A nanobody against a TNase-like domain from Bacteroidota

The starting design was a 121-residue nanobody (VHH) set against a TNase-like domain-containing protein from Bacteroidota. Every structure and binding effect described here came from computation, not measurement. Residues are numbered sequentially along each chain, not by an antibody scheme.

Target sequence: MQTKANKQILVRPHYEIVKVVDGDGLIVKNIFTNKEEEIRLLGIDAPELKICKKLKNDERELHLPSEFLIELGYRSFNFLKKKAKPKTNITIIQEVKNQQDRFGRTLAYIILPNGKTLNKILIQKGYAKPYNKVYCDELSLYQKLNLKAKRKKKGLYLTTDIF

Starting design: QVQLQESGGGVVGPGGSLRLACAFSGRTFSNYAMAWFRQTPGEERDFVAAISWNGRLTSYGDFVEGRFTITRDNAKNTVNLQMNFLKPEDTADYYCAAKDVRNGLSTDPYWGQGTQVTVSS

The two are predicted to dock like this:
């Protein structure tokens, strides 16, 4: 049964950040067991850090050189590292319908100690864009916030209109 | 120095109930997230339940299936695990753990000595 009014989520508290791996990915661990888990931030997309099939597709679709896109990727990566420092206590929020990607990474929203959502911060600050290829509960909000970040030339939008 | 003392373990028949308690001392309790784990010989430690420093967030291992409830009392520096509808597979040593969660700092957890729960006919 699908219910619009009762969006089913999994709340997994008691994790901490181990490290950031790229502009939309990080390694976390349970604070009691130290078991690690790779997180792909749900609902957002950051430029790639290296040549890969997705980067080549982005180059064609956006009409921007791969080298420029990689530079943007490092800007997003560096920003995420500042916001997601090792040993920061977090809560993992998953949508029941969007638990893992095809690579086995956990799809999640990450809640910081101050109550803010890391995924949302990246959109608001212009270091990631909404991931429009798969629906998630926050997609419409992220689309609105992205338009605002673009208008205000936040983050990556300072040097490009698209990424 | 945090000290944790578990109590409430014992022997009970299938379908029975037990209430575990963990007394916390040595530091400010409200700075700590608290958890229960269990372990049987030859197996990895299993997550049972956890509760945030302010009591607002709880989580449970899949095997709990709604049978256990974790609570905390910050005035008495205790955390409790109410265990209902106990099954033989719940037989294990149960450990209390505490982790300082202040301002994003992470340190190694403190562990208690454990209390044995045995579920048998």

The binder sat over a loop of the target, with Ala33, Ala35, Phe37, Ala97, Lys99 and Pro109 gathered around target Phe32. Its CDR2 lay against target Pro13 and His14, while its CDR3 reached Glu16, Lys87 and Asn89 on the target's strands. Each new design was made from, and compared with, the best so far, called the working design.

1. K99L, V101L and S106D were made together in CDR3. Lys99 had packed on target Ile31 and Phe32 and hydrogen-bonded to the Ile31 backbone, Val101 had lain against Asn89 with a backbone hydrogen bond, and Ser106 had bonded to Glu16. With these replacements, affinity was predicted to decrease. No reliable pose emerged. Losing the lysine's bond or putting an acid beside Glu16 could each have been costly.

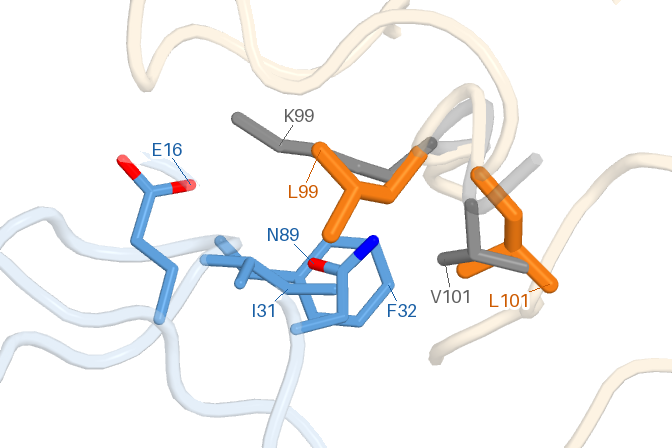
V101L and K99L on the earlier pose near target Glu16, Ile31, Phe32 and Asn89, with old side chains gray, new ones orange and target residues blue. Here and below, any dashes link polar atoms that lie close in one sampled model; the discussion ignores those that don't recur across predictions.

2. M34F replaced a CDR1 methionine that only grazed target Phe32. Predicted binding, given this replacement, dropped. The complex could not be modelled with confidence. This position usually points into a nanobody's core, so the rigid ring may have disturbed its neighbors Ala33 and Ala35.

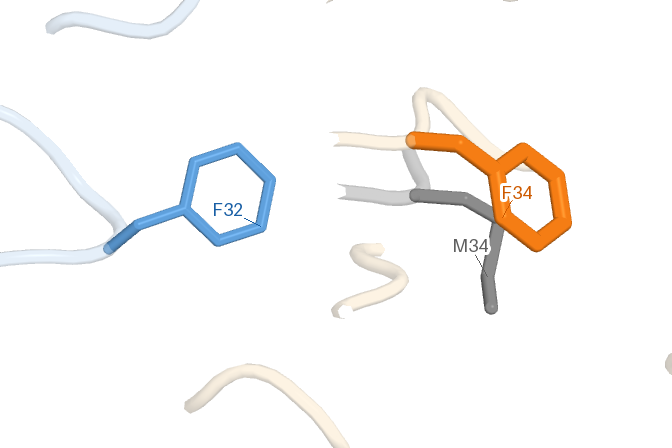
M34F beside target Phe32.

3. S106L replaced the CDR3 serine that bonded to target Glu16 and rested on Lys87. With leucine there, binding was expected to be poorer. The binder found no dependable placement. Leucine has no hydroxyl to offer a carboxylate, and the missing bond was a plausible cause.

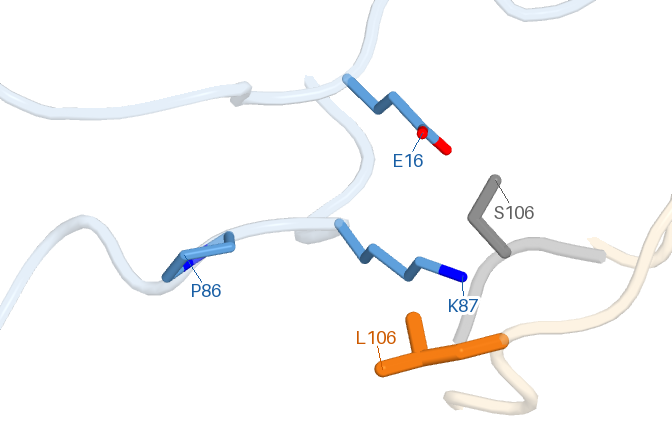
S106L with target Glu16, Pro86 and Lys87.

4. V101H changed the CDR3 valine lying against target Asn89. It was evaluated for its effect on binding, and the computed call was unfavorable. No convincing pose resulted. Histidine could in principle make the same backbone bond, so its larger, more polar side chain probably fitted badly.

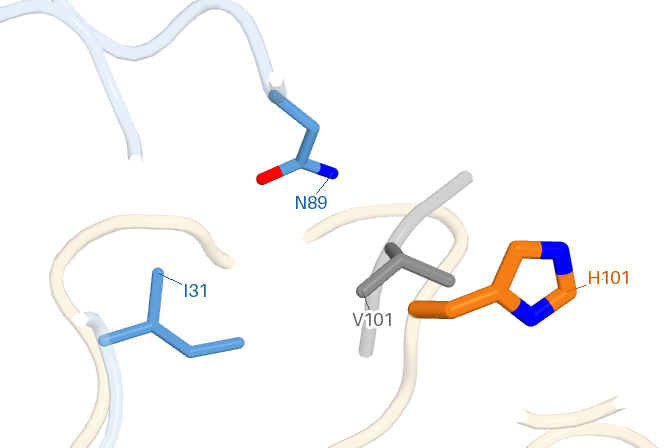
V101H with target Ile31 and Asn89.

5. S52K lengthened a CDR2 residue that had only brushed target His14. In terms of predicted binding, it was a step backward from the working design. The pose became uncertain. There may have been little room for a long, charged chain, though so faint a contact explained little.

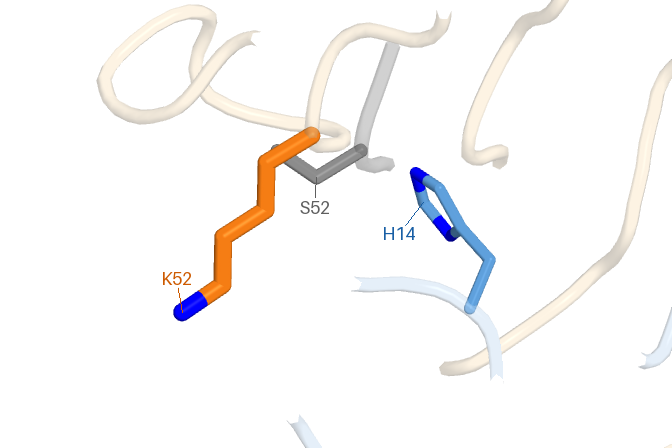
S52K beside target His14.

6. L105I and S106A altered adjacent CDR3 residues, the leucine having bonded through its backbone to target Asn89 and the serine to Glu16. Under this pair, modelled binding was worse. No trustworthy pose was obtained. Removal of the hydroxyl was again a suspect, but isoleucine's branching near the backbone could also have strained the loop.

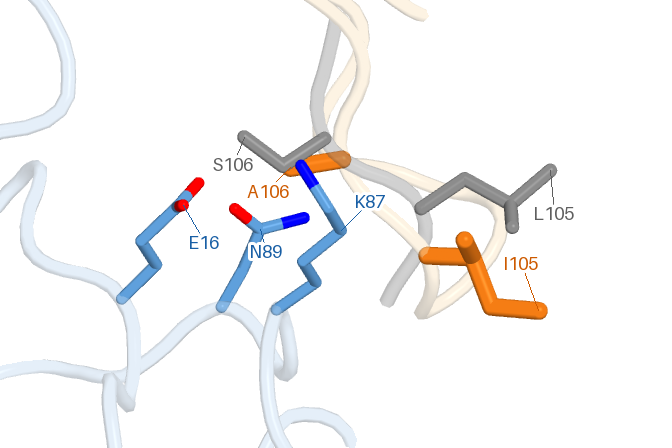
S106A and L105I with target Glu16, Lys87 and Asn89.

7. A35T in CDR1 was combined with G104A and P109Q in CDR3. Ala35 and Pro109 had packed on target Phe32, and Gly104 had skimmed Lys87, Thr88 and Asn89. Affinity was forecast to decrease, and the binder could not be placed reliably. Polar groups around the Phe32 ring may have been unwelcome, although no replacement was isolated.

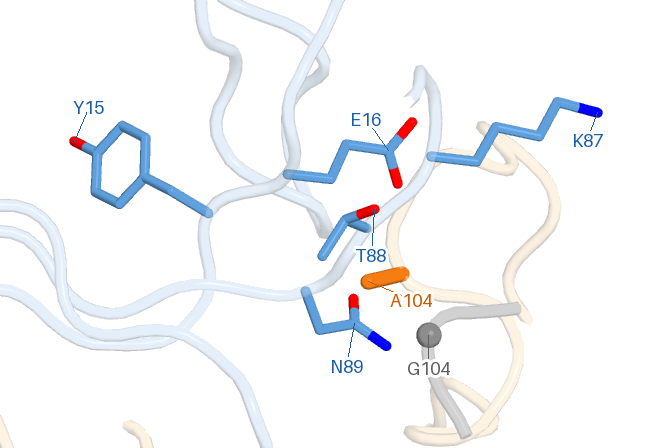
G104A on the earlier pose, with target Glu16, Lys87, Thr88 and Asn89.

8. R56I in CDR2 was combined with N103G and G104L in CDR3. Arg56 and Asn103 had held no lasting target contact, and Gly104 only faint ones. Given these replacements, predicted binding rose, and all three entered the working design. Gly103 bonded through its backbone to target Asn89, Leu104 paired backbone to backbone with Asn89 and packed on Pro113, and Ile56 stayed clear of the target. Elsewhere, binder Ala33 took over target His14 from Ala50, which moved onto Phe32, Phe47 took over target Thr33 from Phe37, and Ser59 left target Pro13. Firmer anchoring of CDR3 was a likely reason, but the credit belonged to the set.

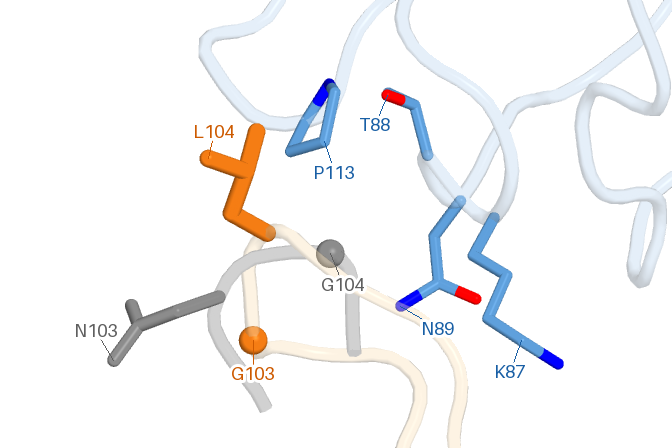
G104L and N103G with target Lys87, Thr88, Asn89 and Pro113.

9. L104D put an acid in place of the leucine that touched target Asn89 and Pro113. Binding was judged likely to be poorer. The pose shifted, Asp104 kept no stable contact, and binder Phe37, Ala50 and Ser59 returned to their starting partners. A carboxylate is costly to strip of water and probably could not settle against the proline ring.

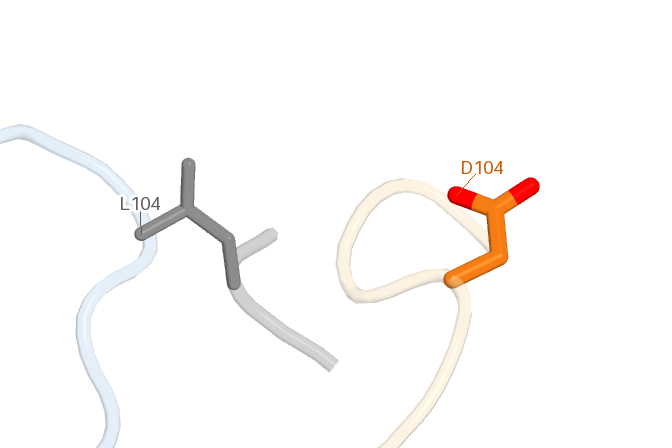
L104D, with the earlier binder laid onto the new pose and no target residue near enough to be drawn.

10. I56A and L104G shortened two side chains, the first without a regular target partner and the second resting on target Pro113. The computed verdict on binding was strongly unfavorable. No credible pose remained. Loss of the packing on Pro113 was the readier explanation, though an indirect effect from position 56 could not be excluded.

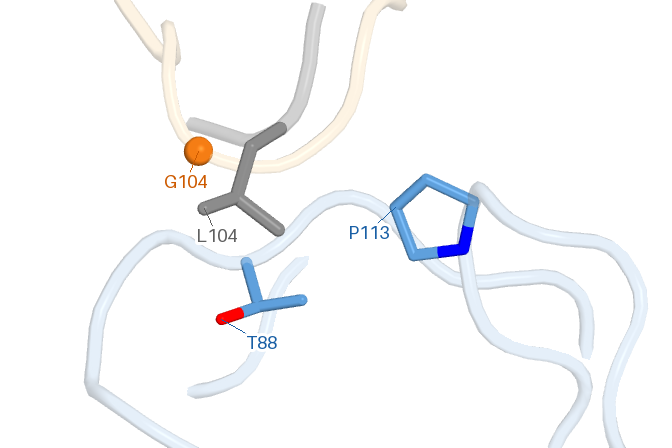
L104G on the earlier pose, with target Thr88 and Pro113.

11. L104F and L105G replaced the CDR3 leucines that packed on target Pro113 and Lys87, respectively. In predicted binding, the pair was a large step backward from the working design. The placement was unresolved. Glycine at 105 removed a side chain and probably loosened the loop, so the result could not be read as a rejection of a ring at 104.

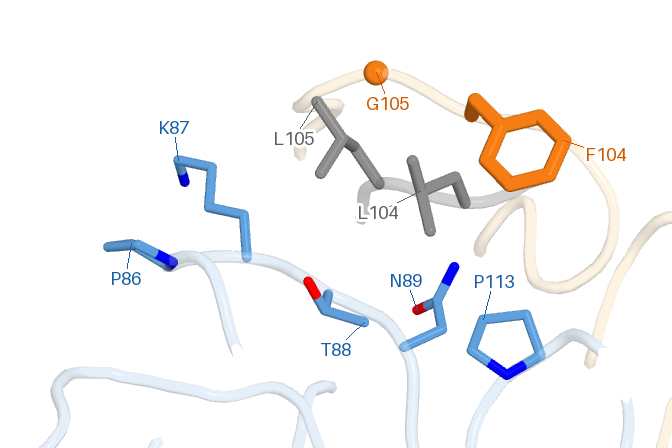
L104F and L105G on the earlier pose, with target Lys87, Thr88, Asn89 and Pro113.

12. D100N and L104P changed a CDR3 aspartate at the fringe of target Asn89 and the leucine on Pro113. Under these replacements, modelled binding was essentially unaffected, and neither was carried forward. Asn100 stayed peripheral, while Pro104 kept both the backbone bond to Asn89 and the packing on Pro113. Since proline has no amide hydrogen, the bond presumably used its carbonyl.

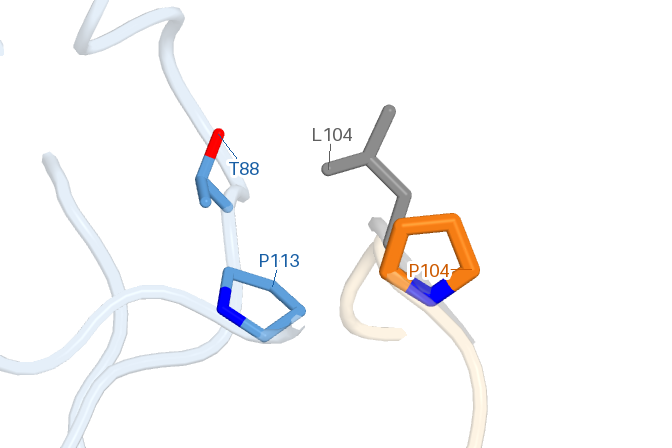
L104P with target Thr88 and Pro113.

13. V101Y and S106H introduced two rings into CDR3. Val101 now lay loosely among target His14, Ile31 and Asn89, and Ser106 bonded to Glu16 and to the Lys87 backbone. With both replacements, affinity was predicted to decrease sharply. No firm pose was found. Either ring may have been too bulky, in keeping with the earlier results at these positions.

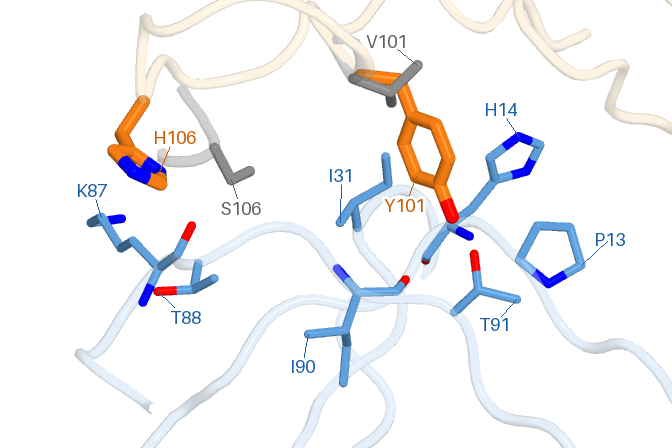
S106H and V101Y on the earlier pose, with target His14, Ile31, Lys87 and Thr88.

14. L57V shortened the CDR2 leucine that by then packed on target Val11 and Pro13. Computed binding, given this replacement, rose, and Val57 joined the working design. The valine kept Pro13 but no longer packed on Val11, so the contacts did not account for the gain.

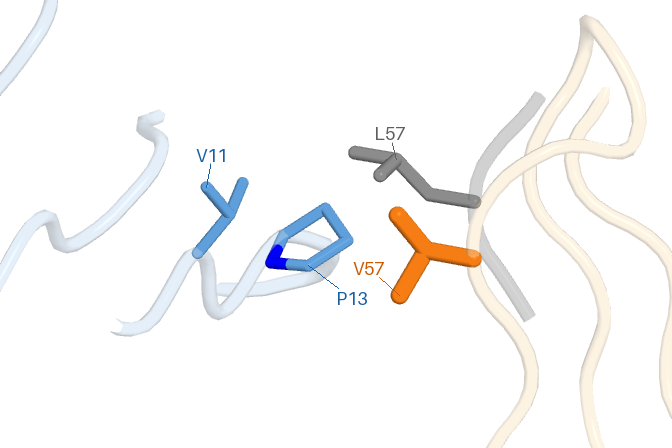
L57V with target Val11 and Pro13.

15. D100T and V101S replaced two CDR3 residues in light contact with target Asn89, the valine also grazing His14 and Ile31. Binding was expected to be much poorer. The model gave no assured pose. Such slight contacts hardly explained the loss, and one or both residues may instead have supported the loop's shape.

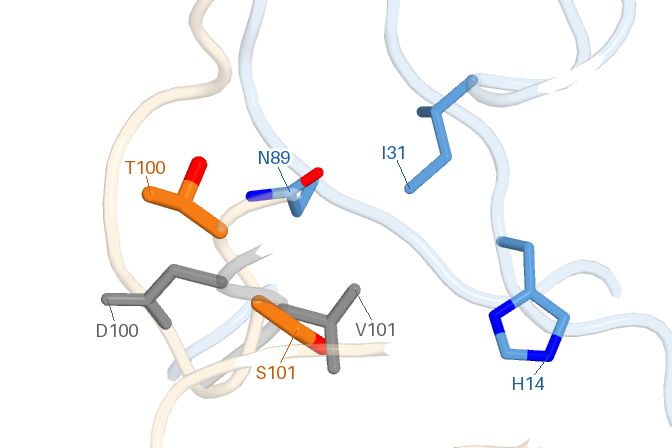
D100T and V101S with target His14, Ile31 and Asn89.

16. L104G, this time alone, removed the side chain resting on target Pro113. Evaluated for binding, it drew a strongly unfavorable prediction. Gly104 kept the backbone bond to Asn89 but lost Pro113, while at target His14 a backbone bond from binder Ser52 replaced the packing by Ala33. The bond to Asn89 was thus apparently insufficient without a side chain to pack and steady the loop.

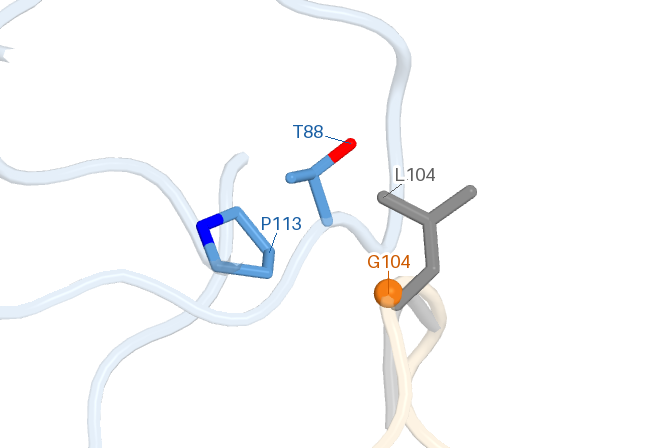
L104G with target Thr88 and Pro113.

17. L104Y exchanged the same leucine, with its contacts to target Asn89 and Pro113, for an aromatic residue. In terms of predicted binding, it was an improvement, and it became part of the working design. Tyr104 preserved both contacts and added packing on Thr88, and binder Ser106 settled against target Lys87. The broad ring probably covered this patch more fully than leucine had.

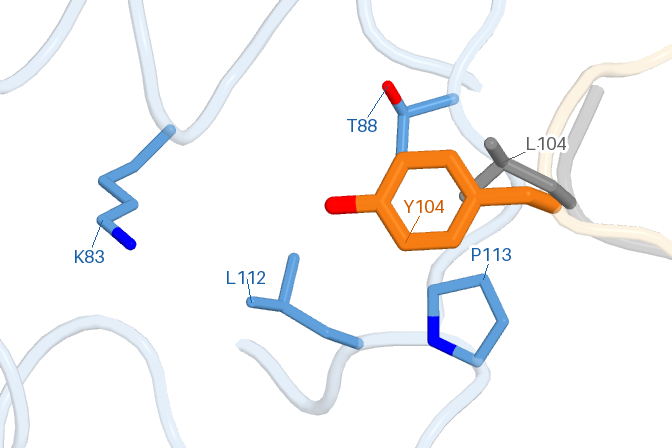
L104Y with target Lys83, Thr88, Leu112 and Pro113.

18. V57F in CDR2 and L105W in CDR3 enlarged the valine on target Pro13 and a leucine by then only loosely touching Pro86 through Asn89. Under this pair, modelled binding was better, and both were kept. Phe57 covered Val11 as well as Pro13. Trp105 packed on Lys85, Lys87 and Thr88 and bonded through its backbone to Asn89. An indole can lie well along the hydrocarbon stems of lysines, which may have helped, but neither replacement was tried alone.

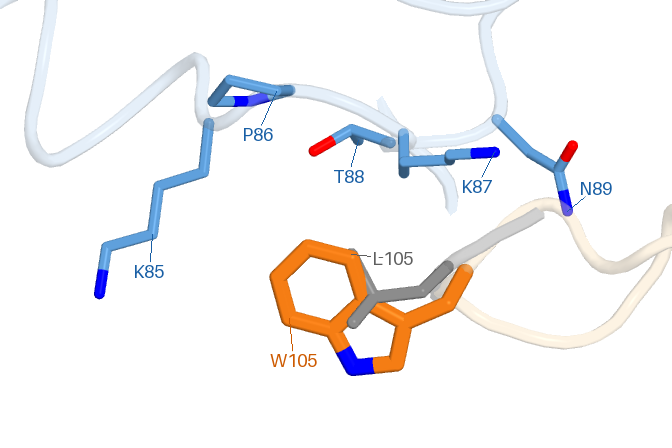
L105W with target Lys85, Pro86, Lys87, Thr88 and Asn89.

This last design was the best overall. It carried R56I, L57F, N103G, G104Y and L105W relative to the start and was predicted to bind far better, with a confidently modelled interface.

Final design: QVQLQESGGGVVGPGGSLRLACAFSGRTFSNYAMAWFRQTPGEERDFVAAISWNGIFTSYGDFVEGRFTITRDNAKNTVNLQMNFLKPEDTADYYCAAKDVRGYWSTDPYWGQGTQVTVSS

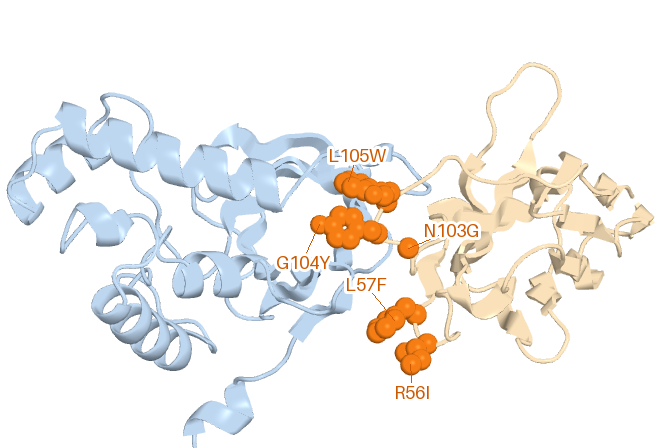
The whole final complex, with the target pale blue, the binder pale orange and side chains that differ from the start as orange spheres.

The predictions favored a binder that enclosed target Phe32 with small alanines at 33, 35 and 50, phenylalanines at 37 and 47, and Lys99. They also favored a CDR3 fastened to target Asn89 through the backbone at 100, 103, 104 and 105. Position 104 needed a side chain able to pack on target Pro113: tyrosine did best, leucine served, and proline appeared tolerated, whereas glycine and aspartate were disfavored. Position 106 was best left as serine, bonded to target Glu16. Tryptophan at 105 along the target's lysines, phenylalanine at 57 over target Val11 and Pro13, and glycine at 103 were favored too, though each only in combination.

The predictions argued against bulk at binder positions 34 and 52 and against disturbing Val101 or Ser106, since every design that changed either fared worse. Designs that put polar groups at 35 and 109, leucine at 99 or glycine at 105 were also disfavored, with the blame shared among their replacements.